# A minibinder against Saccharospirillaceae acylphosphatase

Target, acylphosphatase from Saccharospirillaceae: MLCMKAWVYGKVQGVGYRMYCRKRARELGVAGYAQNLPDGRVEVLMYGEEDALSAMIDSLHEGPRFSQVLGVDVERVSTGETPPQGFMTG

Starting binder: MEKYEPIKQGKVGDYILDIVVYKAEVDGKKKLIVAHILYDENGNILDEEIAQIFDEDKEEEAFKFAKEIGEYLVKMFKELQ

Every structure and binding effect described here was computed, not measured.

## The binder's helix

The first mutant was p.Tyr72Phe/p.Leu73Ile. Binder Tyr72 lay against target Pro64, Arg65 and Phe66 and hydrogen-bonded to the Arg65 backbone, while Leu73 grazed target Val15, Gly16 and Met19. The variant was predicted to lose much of its affinity, and could not be placed reliably. Phenylalanine lacks the hydroxyl for that bond, a plausible cause, though isoleucine's branching may also have strained the helix.

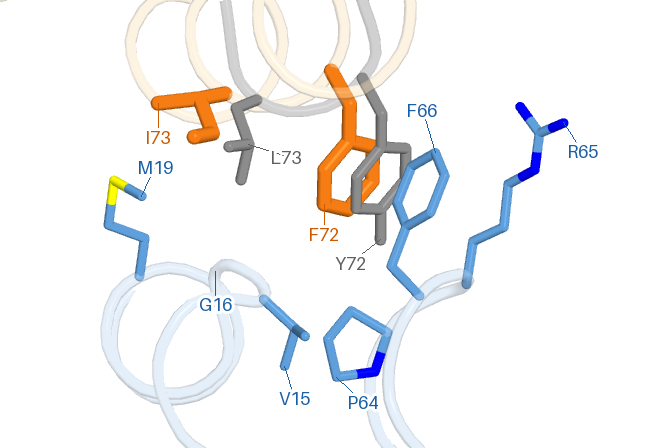
p.Tyr72Phe/p.Leu73Ile near target Val15, Met19, Arg65 and Phe66, with old side chains gray, new ones orange and target residues blue. In every panel, a dashed line is a polar contact in that particular model; some don't hold up in repeat predictions, and the text doesn't count them.

In p.Glu68Asp/p.Ile69Val, both original residues touched target Phe66, and Ile69 also reached target Val15. The modelled complex was less stable. Val69 no longer reached Val15, and binder Phe65, Tyr72 and Phe77 lost interactions too, suggesting that the shortened pair seated the helix less well.

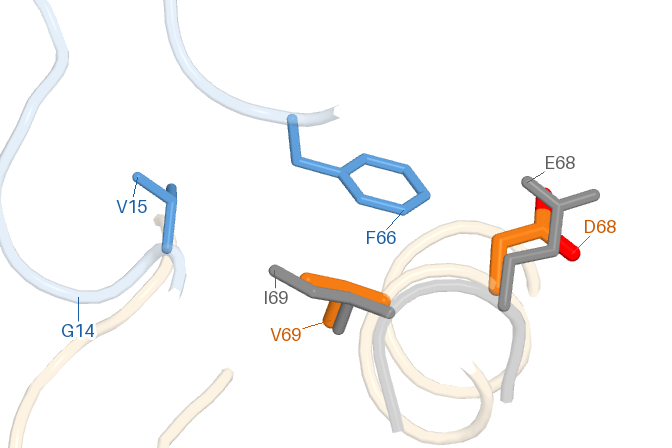
p.Glu68Asp/p.Ile69Val beside target Gly14, Val15 and Phe66.

Next, p.Gln52Leu/p.Glu79Tyr replaced a hydrogen bond to target Lys11 and a salt bridge to target Lys23, respectively. The changes impaired predicted binding. Leu52 only brushed Lys11, Tyr79 leaned on Lys23, and binder Tyr72 lost its hold on target Arg65. Uncharged, greasier side chains may be poor partners for these lysines.

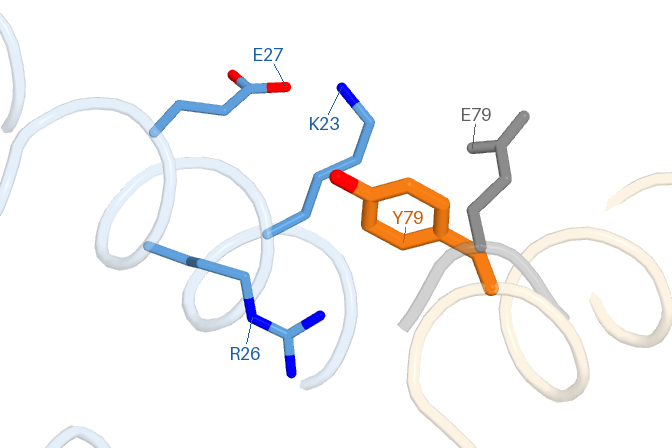
p.Glu79Tyr beside target Lys23, Arg26 and Glu27.

## Around target Gly14 and Arg18

The mutant p.Glu49Phe/p.Gln81Arg changed a well-connected strand residue. Binder Glu49 sat against target Gly14, hydrogen-bonded to its backbone and to target Asn36, and formed a salt bridge with target Arg18; Gln81 had no steady contact. Predicted affinity fell sharply, and no dependable complex emerged. An aromatic ring can supply none of those polar bonds, making position 49 the likelier cause.

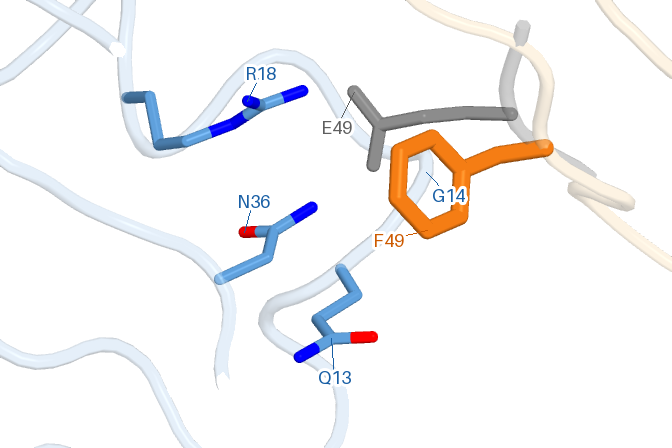
p.Glu49Phe among target Gln13, Gly14, Arg18 and Asn36.

Before p.Asp47Lys/p.Leu80Arg, binder Asp47 paired with target Arg18, while Leu80 rested on target Met19, Arg22 and Lys23 and bonded through its backbone to target Arg26. The complex was expected to be far less stable, and its arrangement was uncertain. Both changes brought positive charge toward a positive surface, so repulsion was a reasonable explanation.

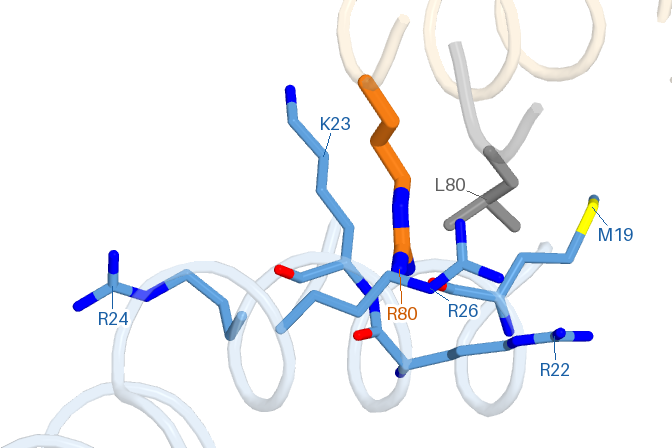
p.Leu80Arg, laid onto the earlier design's pose, near target Met19, Arg22, Lys23 and Arg26.

In p.His36Gln/p.Ile69Leu, binder His36 had touched target Gly14 and hydrogen-bonded to its backbone, and Ile69 had spanned target Val15 and Phe66. The changes weakened computed binding. Gln36 kept only the hydrogen bond, and binder Ala51 settled against Gly14 but lost its backbone bond to target Lys11. Like valine, Leu69 missed Val15, hinting that isoleucine's shape mattered.

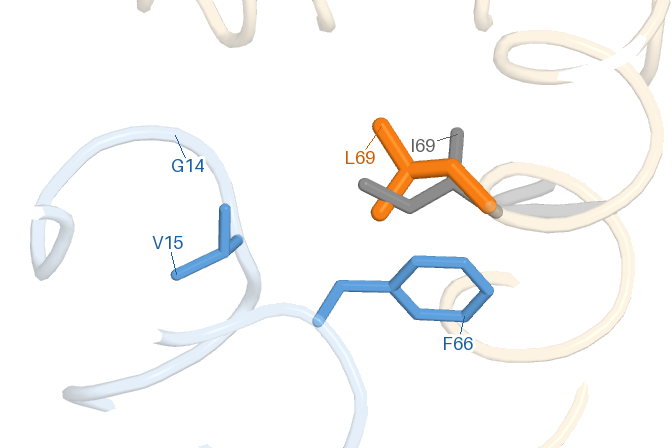
p.Ile69Leu beside target Gly14, Val15 and Phe66.

The mutant p.His36Asn/p.Ala51Ser changed the same Gly14-binding histidine, along with the alanine whose backbone bonded to target Lys11. It was predicted to gain affinity and became the running best, carrying both changes forward. Binder Asn36 only skimmed target Gly14, but Ser51 added a hydrogen bond to the Gly14 backbone while keeping the Lys11 bond. The small hydroxyl perhaps took over histidine's role, although neither change was tested alone.

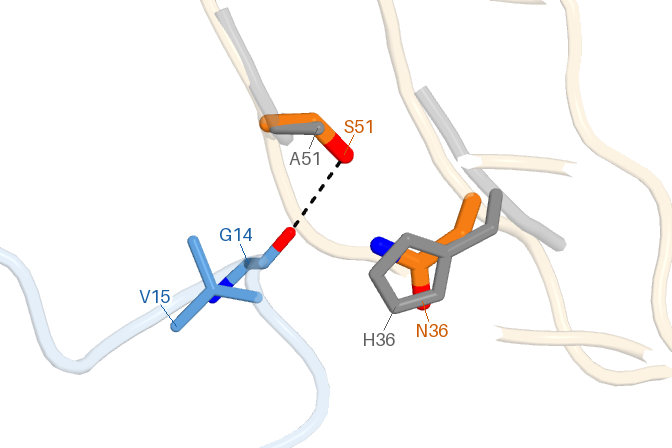
p.His36Asn/p.Ala51Ser beside target Gly14 and Val15.

## Along target Met19 and Phe66

When p.Glu68Tyr/p.Leu80Thr was tried, binder Glu68 only grazed target Phe66, and Leu80 still contacted target Met19, Arg22, Lys23 and Arg26. The computed complex was less stable than the running best. Tyr68 gained no further grip, Thr80 lost Arg22, and binder Leu73 slipped off Met19. Smaller, more polar threonine probably covered this patch less well.

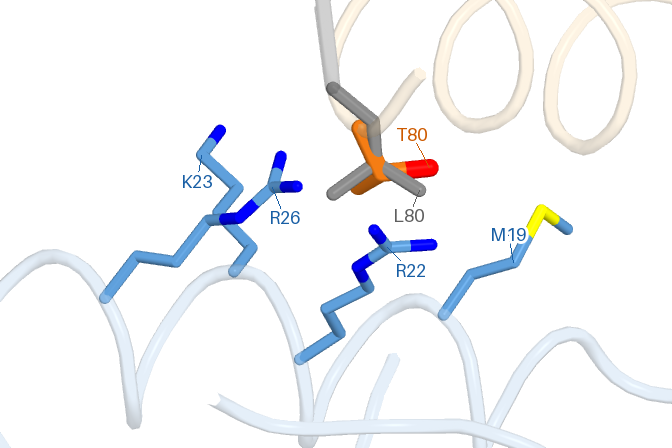
p.Leu80Thr near target Met19, Arg22, Lys23 and Arg26.

The pair p.Gln52Tyr/p.Leu73Ile replaced the glutamine bonded to target Lys11 and the leucine now resting on target Met19. It impaired predicted binding. Tyr52 found no lasting partner, Ile73 shifted to target Val15, and binder Met76 picked up target Gly16. Either loss could have contributed. Because a complex still formed with Ile73, that change alone seemed less likely to explain the first mutant.

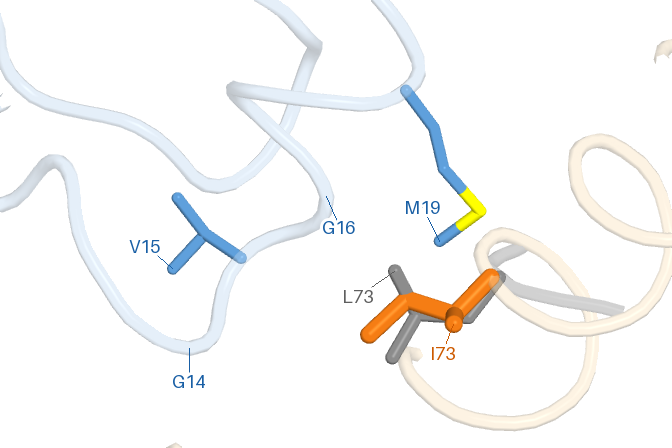
p.Leu73Ile near target Gly14, Val15, Gly16 and Met19.

In p.Leu17Val/p.Tyr72Trp, binder Leu17 had no steady target contact, whereas Tyr72 held the target's Pro64–Phe66 loop. A large loss of affinity was predicted. Trp72 touched that loop and also target Gly16, but lacked the bond to the Arg65 backbone, and binder Leu73 left target Met19. Both replacements of Tyr72 thus pointed to its hydroxyl, though Val17 might have disturbed the binder's own fold.

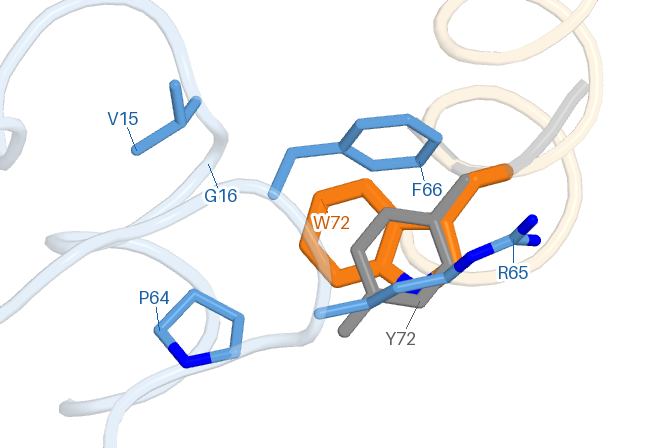
p.Tyr72Trp near target Gly16, Pro64, Arg65 and Phe66.

The mutant p.Gln9Arg/p.Phe77Trp changed a glutamine with no steady target contact and a phenylalanine lying on target Met19. The modelled complex was more stable, and both changes entered the running best. Trp77 stayed on Met19, binder Met76 reached target Gly16, and Leu80 settled against target Arg26. The broader ring may have improved the helix's fit, though an indirect effect of Arg9, which made no lasting contact, remained possible.

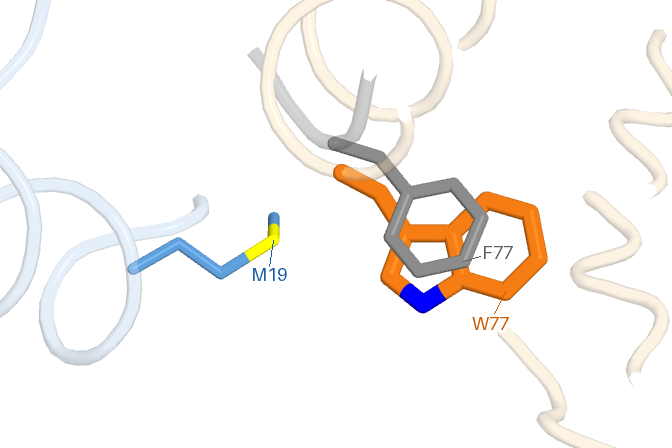
p.Phe77Trp beside target Met19.

## The target's loops from Lys11 to Phe66

Before p.Gly13Asn/p.Gln52Glu, binder Gly13 had no steady target partner and Gln52 hydrogen-bonded to target Lys11. The changes had essentially no effect on predicted binding and were not kept. Asn13 made no lasting contact, and Glu52 only brushed Lys11. That bond therefore looked dispensable, perhaps because glutamate, unlike leucine or tyrosine, offered a compensating charge.

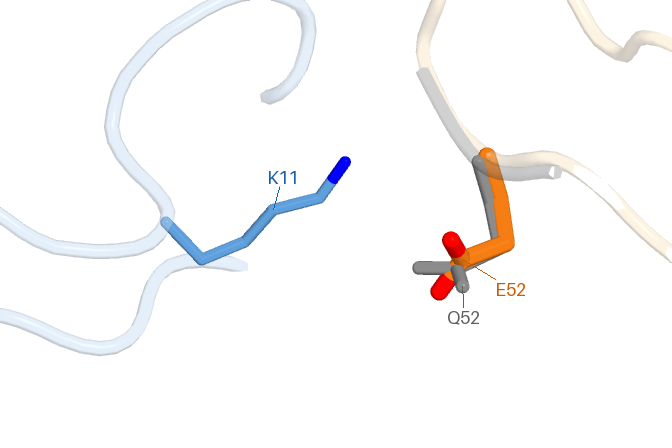
p.Gln52Glu beside target Lys11.

In p.Lys31Arg/p.Glu68Asp, binder Lys31 lacked steady target contact and Glu68 lay against target Phe66. The variant was predicted to roughly match the affinity of the running best, which stayed unchanged. Arg31 found no partner, and Asp68 still touched Phe66. This tolerance suggested that Val69 had caused the second mutant's decline, although the backgrounds differed.

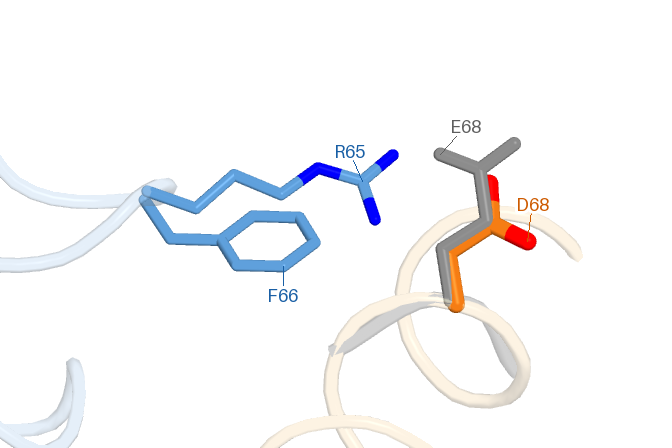
p.Glu68Asp beside target Arg65 and Phe66.

The pair p.Glu49Asp/p.Glu79Ala shortened the glutamate bound to target Gly14, Arg18 and Asn36, and removed another that by then only skimmed target Lys23 and Arg26. The predicted complex was far less stable. Yet Asp49 kept every interaction and Ala79 lost only faint ones, so the contacts did not explain the drop. Strain from aspartate's shorter reach, or lost negative charge at position 79, might have contributed.

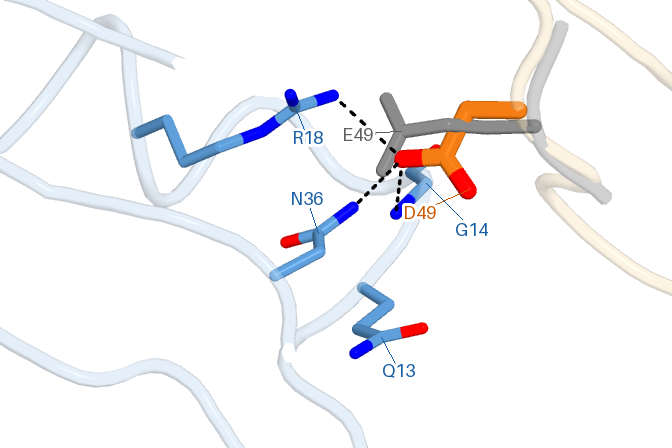
p.Glu49Asp among target Gln13, Gly14, Arg18 and Asn36.

In p.Asn36Thr/p.Phe65Asp, binder Asn36 had lightly touched target Gly14, and binder Phe65 had rested against target Phe66. The changes severely impaired computed binding, leaving no trustworthy placement. Putting a charge in place of an aromatic contact was probably costly, though Thr36 could have shared responsibility.

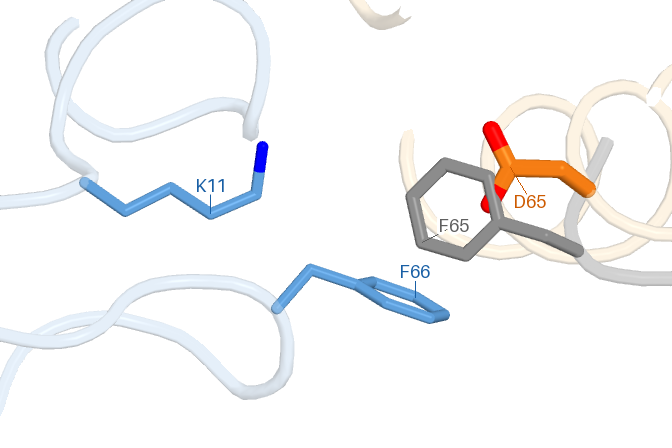
p.Phe65Asp near target Lys11 and Phe66.

The mutant p.Glu49Met/p.Ile69Glu altered the binder's polar link to target Gly14, Arg18 and Asn36, and its nonpolar contact with target Val15 and Phe66. It was expected to lose much of its affinity, and the model could not settle on a complex. Each site received the opposite chemistry: methionine could not form a salt bridge, and glutamate put charge against a hydrophobic patch. Either might have sufficed.

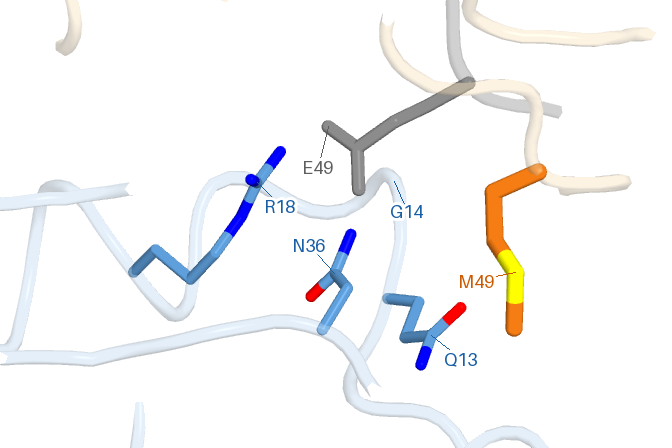
p.Glu49Met among target Gln13, Gly14, Arg18 and Asn36.

## What this target wants from a binder

The best design overall carried p.Gln9Arg/p.His36Asn/p.Ala51Ser/p.Phe77Trp. It was predicted to bind far better than the start, with a confidently modelled interface.

Final binder: MEKYEPIKRGKVGDYILDIVVYKAEVDGKKKLIVANILYDENGNILDEEISQIFDEDKEEEAFKFAKEIGEYLVKMWKELQ

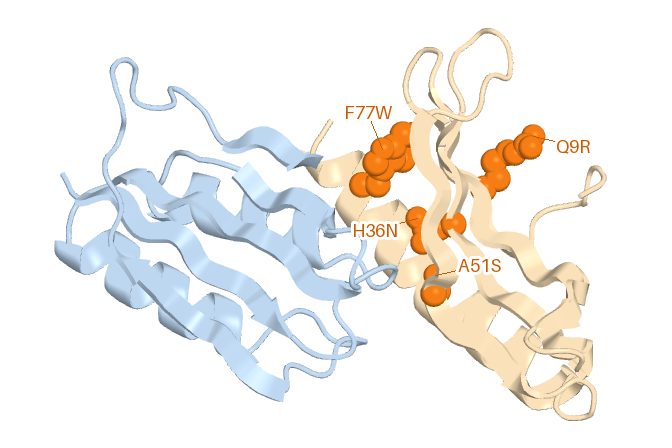
The final complex, with the target pale blue, the binder pale orange and side chains that differ from the start as orange spheres.

On the binder's strands, the predictions favored Asp47 and Glu49 facing target Arg18, with Glu49 also bonding to target Gly14 and Asn36. They favored small, polar Ser51 at the Gly14 backbone, paired with binder Asn36, and glutamine or glutamate at position 52 near target Lys11.

On the binder's helix, they favored aromatic Phe65 and branched Ile69 against target Phe66, with Ile69 also reaching Val15, and Tyr72 offering both a ring and a hydroxyl to the target's Pro64–Phe66 loop. Hydrophobic Leu73, Met76, Trp77 and Leu80 surrounded target Met19. Position 68 accepted either acidic residue.

Since every change came paired with another, these preferences remain inferences. The predictions argued against positive charge facing the target's arginines and lysines, charge against its Val15–Phe66 patch, and replacing binder Glu49, Ile69 or Tyr72, even with close chemical relatives.